# Stepwise mutation of a nanobody against a VRR-NUC domain protein

The target is a VRR-NUC domain-containing protein from Candidatus Scalindua sp.

Target sequence: MKVEKNKLILSEAEIQHQIMEYLALIPKVVPKFWRQNTGAMKIEDRFIKFGETGTSDILGYMNDGKILAIEVKRPGENPTPEQLKFLRGIHKANGIAIIARRIEDVNMRLKMAGYLK

Starting nanobody, numbered sequentially along the chain: QVQLQESGGGSVQAGGSLKLSCAASGRTSGIEYIGWFRQAPGQDREFVATISWDGTAHYADSVKGRFTISRDNAKNTGYLQMNSLKPEDTAVYYCAALQIRDSDTEFPQYYWGQGTQVTVSS

Computed backbone of the complex, before any changes:
């Protein structure tokens, strides 16, 4: 966390942590969520890829069974085309796809979709 | 690229009614949700109601049964009928829209109106 001219500047990881803490406070709305990791590791002379390219940072499900996907970004930053393709796929499958730069983005989206009152 | 213009605010006595409108203009394809939020002095912005493009509506508990949200997709306009108004409904009411576009560089676009004042006198 950096402070500049009386502002808090959060890293993407710090924003993700704040969102995870927020989700933990609403288990009746989001019963399950987890941090999704992607990457590759070398085993002998092969690469083993874990996670799909573009997969959102946080995955879970809503209390009605819909998939939840949250892509976390710093203010002013945007998802990559592959991240947008993943989120669009979730939306087309009737899931809840969110780009969040702060907790309020998640809260507002859940209110607009009717999960919070 | 989307502009939201609220109208219909004003002053009314407790028990009265008002109808707010939110007209969207510009590149309006893909407006998935139209909703209303409100903010009273010294308070955080509060969710009021939302309606999806297929007509499904959701309400905050504080307004359920008194407020009705609707939309006219051909006019890209949302409406909030507010009945049985109470002094605690006094606030600036903001229209919000969530646009979901088929774009490689964008996904949800949130747009906000400038707000319209609703004042309910005892």
């Amino acid at each position: 966390m950096k402070v500049e001219k009386n502002k808090l500047i959060l890293s993407e990881a710090e924003i993700q942590h704040q969102i995870m803490e927020y989700l933990a406070l609403i288990p009746k709305v989001v019963p399950k969520f987890w941090r999704q990791n992607t990457g590759a590791m070398k085993i002998e002379d092969r690469f083993i890829k874990f996670g799909e390219t573009g997969t959102s940072d946080i995955l879970g499900y809503m209390n009605d069974g819909k998939i939840l996907a949250i892509e976390v970004k710093r203010p002013g930053e945007n998802p990559t085309p592959e991240q947008l393709k993943f989120l669009r796929g979730i939306h087309k499958a009737n899931g809840i796809a969110i780009i969040a730069r702060r907790i309020e983005d998640v809260n507002m989206r859940l209110k607009m979709a009717g999960y919070l009152k | 690229q989307v502009q939201l213009q609220e109208s219909g605010g004003g002053s009314v006595q407790a028990g009265g009614s008002l109808k707010l409108s939110c007209a969207a203009s510009g590149r309006t394809s893909g407006i998935e949700y139209i909703g209303w939020f409100r903010q009273a002095p010294g308070q955080d912005r509060e969710f009021v109601a939302t309606i999806s493009w297929d007509g499904t509506a959701h309400y905050a508990d504080s307004v359920k049964g008194r407020f009705t949200i609707s939309r006219d997709n051909a006019k890209n306009t949302g409406y909030l009928q507010m009945n049985s108004l109470k002094p605690e409904d006094t606030a600036v009411y903001y229209c919000a829209a969530l646009q979901i576009r088929d774009s490689d560089t964008e996904f949800p676009q949130y747009y906000w109106g400038q707000g319209t004042q609703v004042t309910v006198s005892s």

All structures and mutational effects described here come from computation, not from experiment.

## Step 1: T50V

As a result of T50V, predicted affinity decreases. T50, in the nanobody's CDR2, rests against target M112 and hydrogen-bonds to its backbone. The variant cannot be placed reliably on the target. Valine has nearly the shape of threonine but no hydroxyl, which suggests that the hydrogen bond matters.

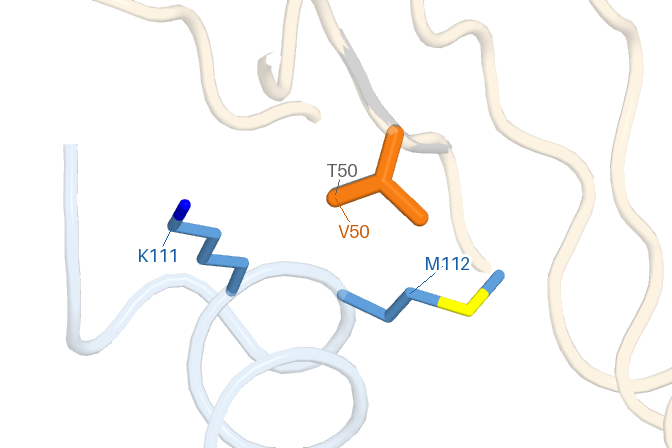
T50V overlaid on the earlier pose near target K111 and M112, with the old side chain gray, the new one orange and target residues blue. Here and below, any dashes link polar atoms that lie close in one sampled model; the text follows the consensus of the predictions, so the two can differ.

## Step 2: A96I + L98I + I100Q

A96I + L98I + I100Q is predicted to impair binding. In the starting CDR3, A96 grazes target M112, L98 lies against R109 and M112, and I100 meets H91. The variant has no dependable binding mode. Branched isoleucines may fit poorly around M112, or glutamine may be too polar at position 100, but the effects cannot be separated.

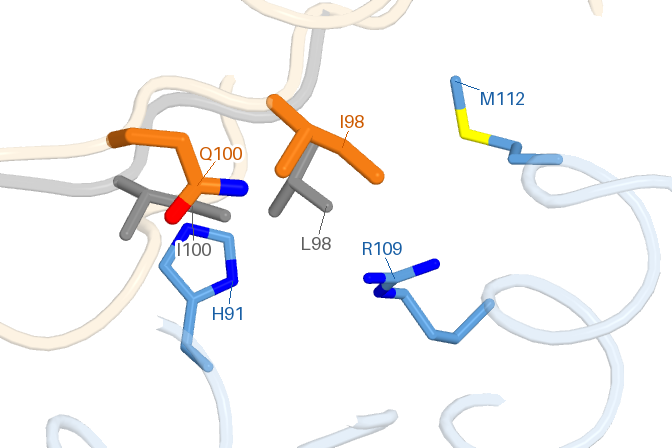
L98I and I100Q with target H91, R109 and M112.

## Step 3: Y110W

Once Y110W is introduced, the modelled interaction weakens. Y110 in CDR3 covers target M108 and M112, whereas the tryptophan variant's position on the target is uncertain. Aromatic rings generally pair well with methionine, so the larger indole may simply not fit this site.

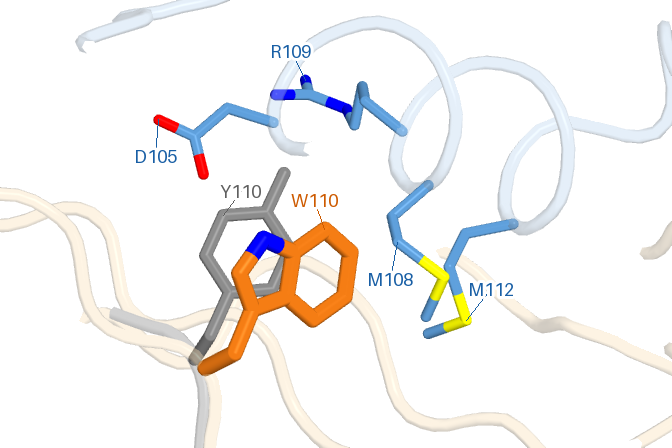
Y110W with target D105, M108, R109 and M112.

## Step 4: S52R

As a result of S52R, predicted affinity increases sharply. S52 in CDR2 has no consistent contact with the target, while the longer arginine just reaches N94 in a target loop. So light a contact does not explain so large a gain. S52R is carried forward in the new running best.

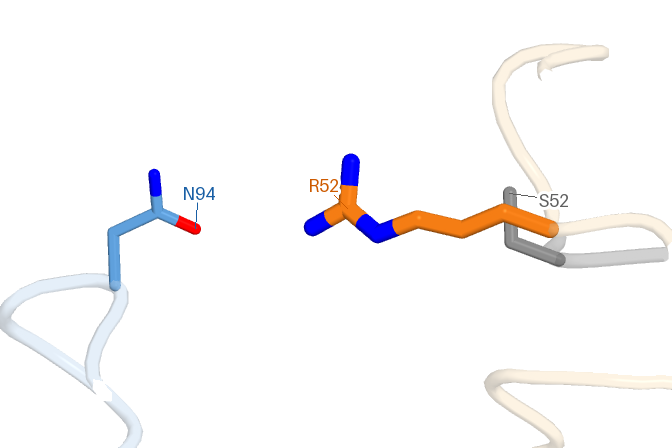
S52R with target N94.

## Step 5: T50M

T50M is expected to impair binding severely. Methionine cannot reproduce the threonine's hydrogen bond to the backbone of target M112, and no reliable complex emerges. Its length may add crowding, but valine is also disfavored here, so the missing hydroxyl is the likely common cause.

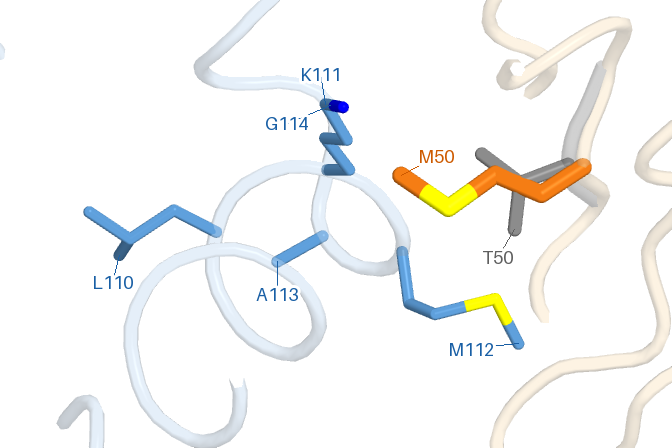
T50M overlaid on the earlier pose beside target residues L110 to G114.

## Step 6: I100P + F107Y + Y110R

Once I100P + F107Y + Y110R is introduced, the modelled interaction weakens greatly. In the running best, I100 contacts target H91 and Y110 contacts M108. F107 nestles among target L87, R88, H91, A97 and I99, and its backbone hydrogen-bonds to that of I99.

The variant's placement is unresolved, and any of these CDR3 mutations could be responsible. Proline restricts the loop, tyrosine brings a hydroxyl into a largely nonpolar pocket, and arginine puts a positive charge near target R109.

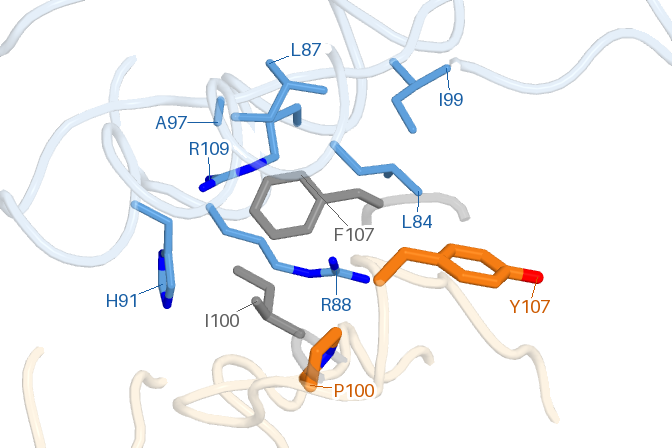
F107Y and I100P overlaid on the earlier pose, with target residues including L87, R88, H91, A97 and I99.

## Step 7: G35L + H58L + D104Y

As a result of G35L + H58L + D104Y, predicted affinity falls steeply. Beforehand, G35 in CDR1 skims target M112, H58 in CDR2 leans on G114, and D104 in CDR3 brushes L84 and R88. The variant does not settle into a credible pose. Leucine at position 35 may take space that M112 needs, although this step does not isolate it.

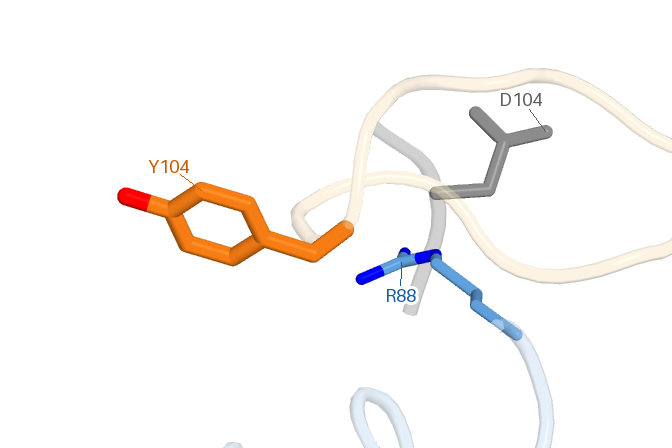
D104Y overlaid on the earlier pose near target R88.

## Step 8: G35Q

G35Q is predicted to impair binding substantially. The light contact between G35 and target M112 gives way to a complex that cannot be modelled with confidence. Both glutamine and leucine add bulk where glycine has no side chain, which supports the inference that M112 needs this space left open.

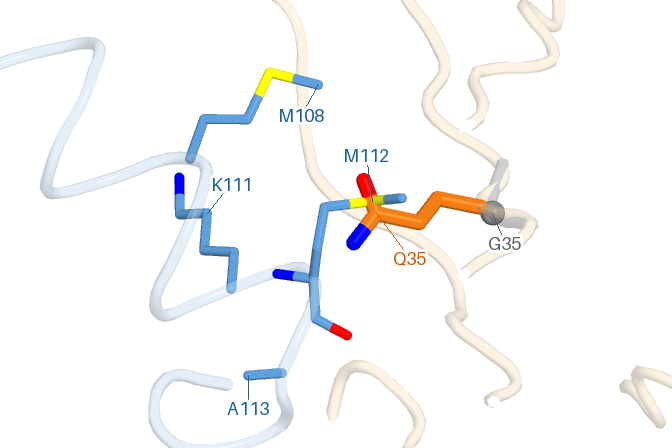
G35Q overlaid on the earlier pose with target M108, K111, M112 and A113.

## Step 9: A96D

Once A96D is introduced, the modelled interaction weakens greatly. The methyl group of A96 sits against target M112 in the running best, and the variant has no trustworthy pose. Burying a carboxylate beside methionine is likely to be costly. Together with the A96I combination in step 2, this suggests a site suited to a small, nonpolar residue.

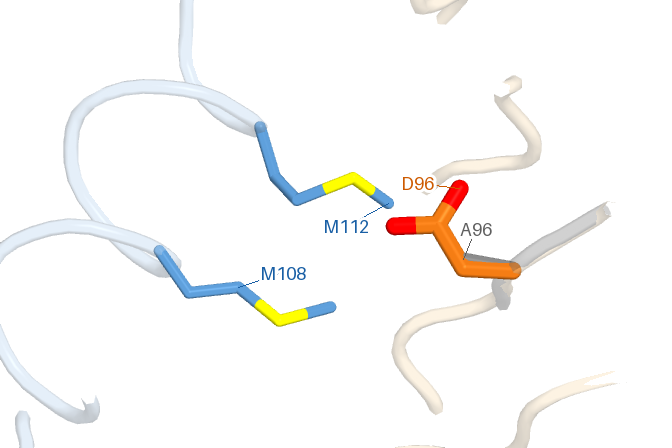
A96D overlaid on the earlier pose with target M108 and M112.

## Step 10: Q109K

As a result of Q109K, predicted affinity increases. Neither glutamine nor lysine at this CDR3 position touches the target consistently, so the contacts leave the gain unexplained. Q109K joins S52R in the running best.

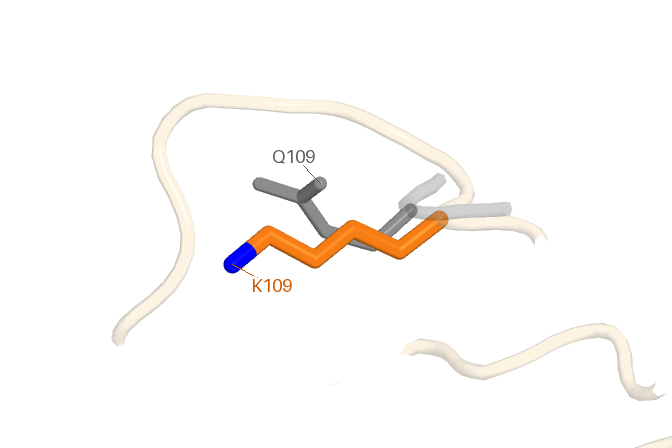
Q109K, with no target residue close enough to be drawn.

## Step 11: D54G + D102E + T105N

D54G + D102E + T105N is expected to impair binding. Position 54 in CDR2 has no lasting target contact before or after. In CDR3, E102 keeps the backbone hydrogen bond to target R88 but loses the salt bridge that D102 makes with K92. N105 exchanges the threonine's contact with target L84 for packing and a hydrogen bond with N78.

Elsewhere, nanobody Y110 gains contact with target R109, and nanobody R52 hydrogen-bonds to target N94 but comes close to the positively charged K66. The lost bridge and this repulsion may outweigh the new contacts, though no single mutation can be blamed.

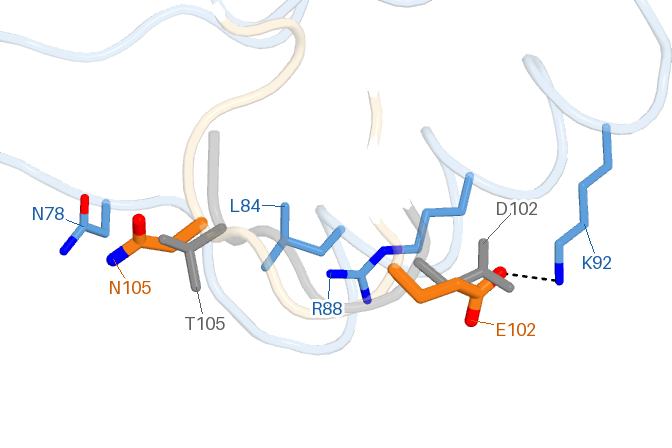
T105N and D102E with target N78, L84, R88 and K92.

## Step 12: R101T

Once R101T is introduced, the modelled interaction persists essentially unaltered. Both residues at this CDR3 position only graze target R88. A backbone hydrogen bond to R88 shifts from nanobody D104 to S103. The target's own R101 loses its salt bridge with nanobody E106 and gains a backbone hydrogen bond from nanobody T105. These exchanges appear to balance, and the mutation is not retained.

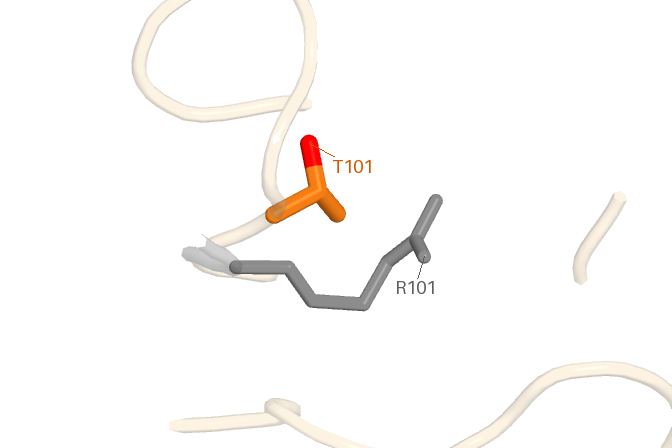
R101T, with no target residue near enough to be shown.

## Step 13: E106R

As a result of E106R, predicted affinity drops sharply. E106 in CDR3 forms a salt bridge with target R101, whereas R106 finds no stable partner. Nanobody F107 also loses its backbone hydrogen bond with target I99, and nanobody P108 loses contact with target R109. The same bridge disappears without penalty in step 12, so the likelier cause is a positive charge pushing the loop away from an arginine-rich surface.

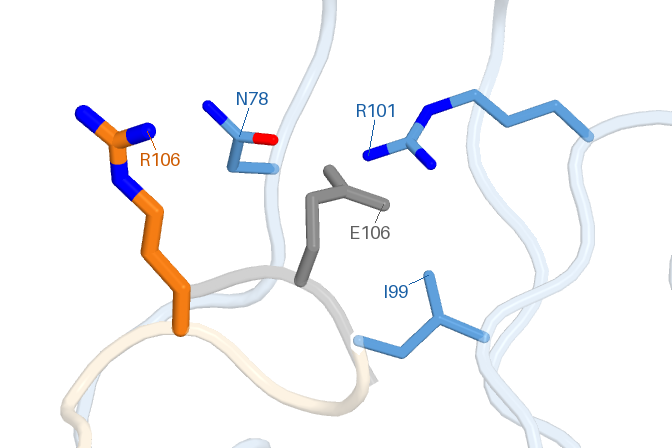
E106R with target N78, I99 and R101.

## Step 14: I100F + R101T + P108D

I100F + R101T + P108D is predicted to improve binding. In CDR3, F100 keeps the isoleucine's contact with target H91 and extends to R109. D108 replaces the proline's packing against R109 with a salt bridge, and T101 forms a backbone hydrogen bond to target R88.

The surrounding contacts also shift. Nanobody E32 gains a hydrogen bond to target H91, and S103 and E106 take over backbone hydrogen bonds to R88 from D102 and D104. E106 loses its salt bridge with target R101.

An aromatic ring and a carboxylate are both good partners for arginine, so closer engagement of R109 is a plausible explanation. R101T alone is neutral in step 12, but the individual shares here are unknown. All three mutations enter the running best.

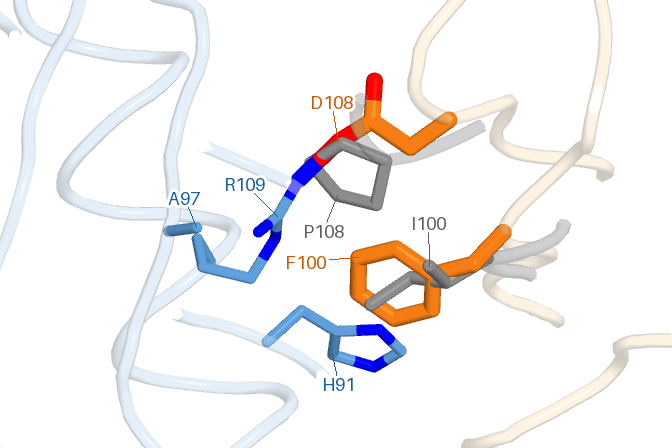
I100F and P108D with target H91, A97 and R109.

## Step 15: Y59F

Once Y59F is introduced, the modelled interaction remains much the same. Y59 in CDR2 makes marginal contact with target K117, and phenylalanine makes none that lasts. The hydroxyl therefore seems to contribute little. The running best keeps Y59.

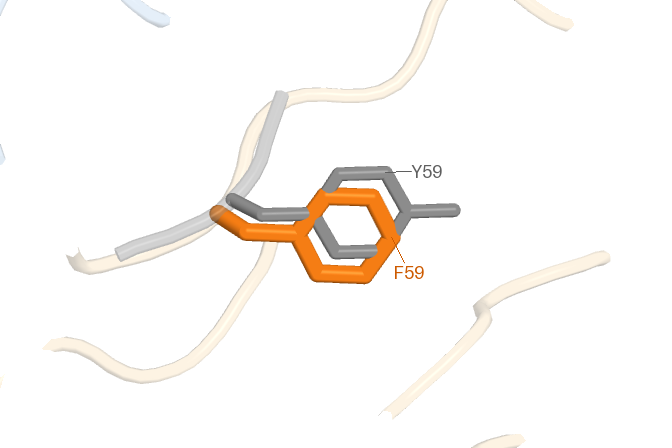
Y59F, with no target residue within drawing distance.

## Step 16: T105S

With T105S, predicted affinity holds. T105 in CDR3 lightly touches target N78, P79 and L84. The smaller serine gives up these contacts, while nanobody D102 gains a salt bridge with target R88. The changes may be minor or may cancel, and T105 is kept.

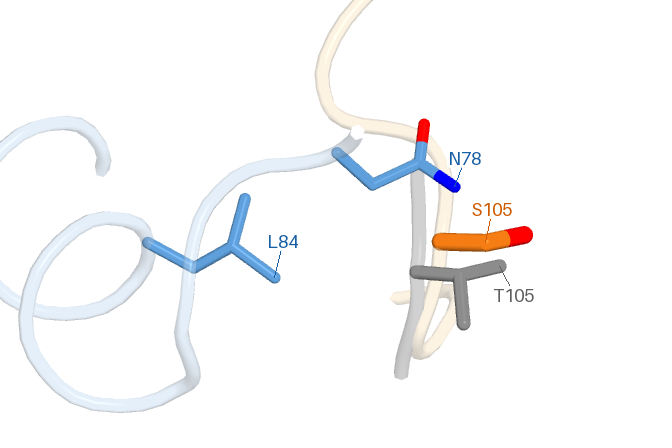
T105S with target N78 and L84.

## Step 17: D104Y

D104Y is expected to make little difference to binding. Aspartate and tyrosine at this CDR3 position both just reach target L84, and the mutation is not adopted. Its neutrality points to G35L or H58L as the source of the predicted loss in step 7, although the surrounding loop has changed since then.

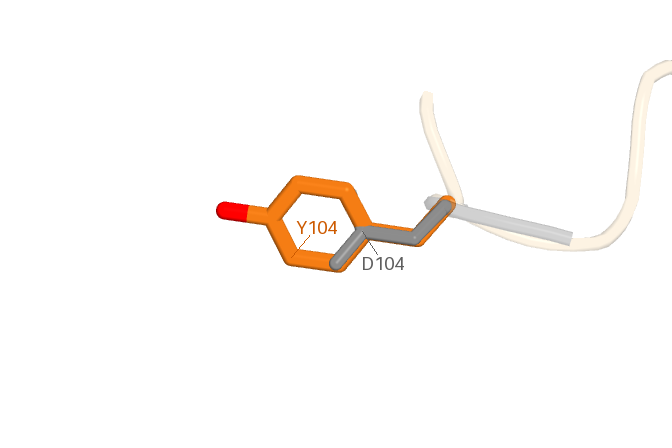
D104Y, with no target residue close enough to appear.

## Step 18: E106I

Once E106I is introduced, the modelled interaction is about as strong as before. E106 now hydrogen-bonds to target R88 through its backbone, and isoleucine preserves that bond. The negative charge thus appears dispensable in this design, consistent with step 13 reflecting an unwelcome arginine. The running best is unchanged.

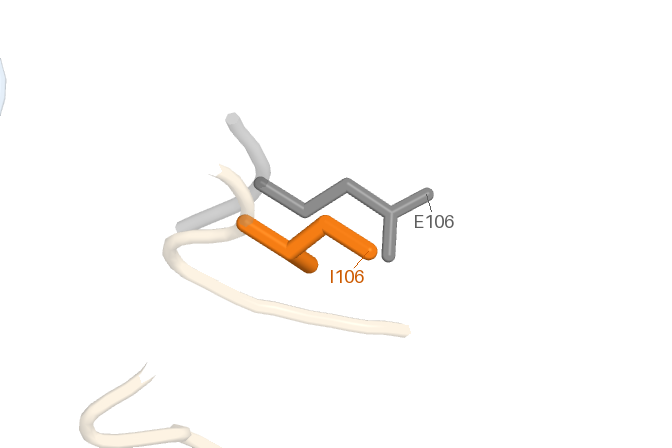
E106I, with no target residue near enough to be drawn.

## Step 19: R52T + F100E + F107A

As a result of R52T + F100E + F107A, predicted affinity decreases greatly. In the running best, R52 skims target N94, F100 spans H91 and R109, and F107 fills the pocket formed by L87, R88, H91, A97 and I99. The variant's binding mode is undetermined. Removing both rings probably strips away much of the CDR3 packing, but the arginine favored in step 4 goes too, so the causes remain entangled.

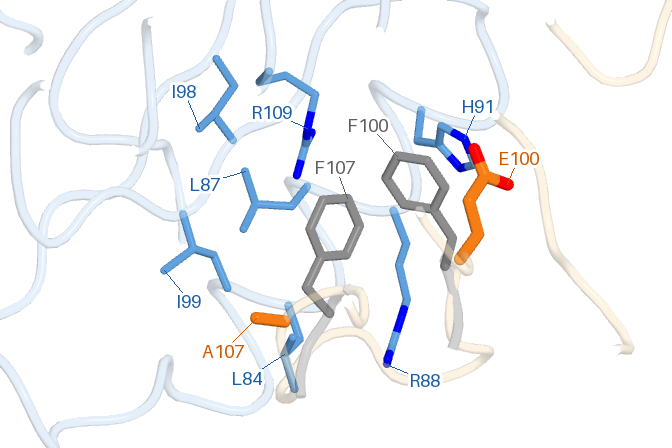
F107A and F100E overlaid on the earlier pose, with target residues including L87, R88, H91, I99 and R109.

## Final design and target preferences

The best design overall is that of step 14, carrying S52R + I100F + R101T + P108D + Q109K. It is predicted to bind far better than the starting nanobody, and its interface is modelled with confidence.

Final sequence: QVQLQESGGGSVQAGGSLKLSCAASGRTSGIEYIGWFRQAPGQDREFVATIRWDGTAHYADSVKGRFTISRDNAKNTGYLQMNSLKPEDTAVYYCAALQFTDSDTEFDKYYWGQGTQVTVSS

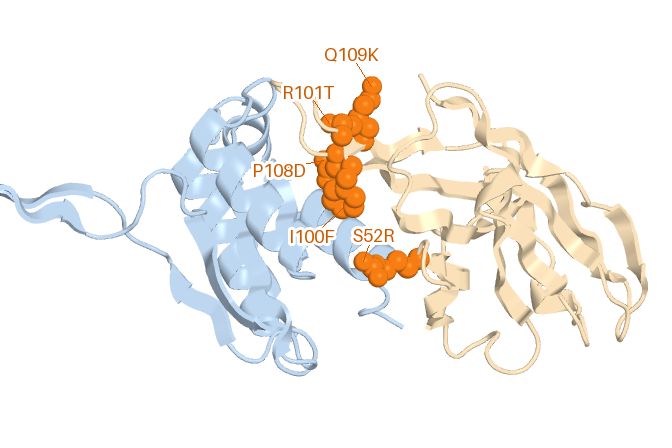
The whole final complex, with the target pale blue, the nanobody pale orange and the side chains that differ from the start as orange spheres.

The predictions favor a close, largely nonpolar fit around target M108 and M112. Nanobody Y33, F37, A96, L98, Y110 and W112 supply it, while F47 and H58 contact the neighboring target K111 and G114. Within this patch, the models prefer glycine at nanobody position 35, a small nonpolar residue at 96, and threonine at 50 for its hydrogen bond to the M112 backbone.

On the adjoining surface, the favored design places F107 in the pocket by target L87, H91, A97 and I99, and F100 across H91 and R109. Target R109 also takes a salt bridge from nanobody D108 and hydrogen bonds from Y110, while target H91 hydrogen-bonds to nanobody E32. Target R88 is held by the CDR3 backbone, which may explain why several side chains at positions 101 and 104 to 106 are tolerated. R52 and K109 in the nanobody are favored for reasons the contacts do not reveal.

The predictions argue against adding bulk or charge beside target M112, removing the T50 hydroxyl, enlarging Y110 to tryptophan, or placing arginine at nanobody position 106. They also discourage replacing F100 and F107, though that evidence comes only from combined mutations.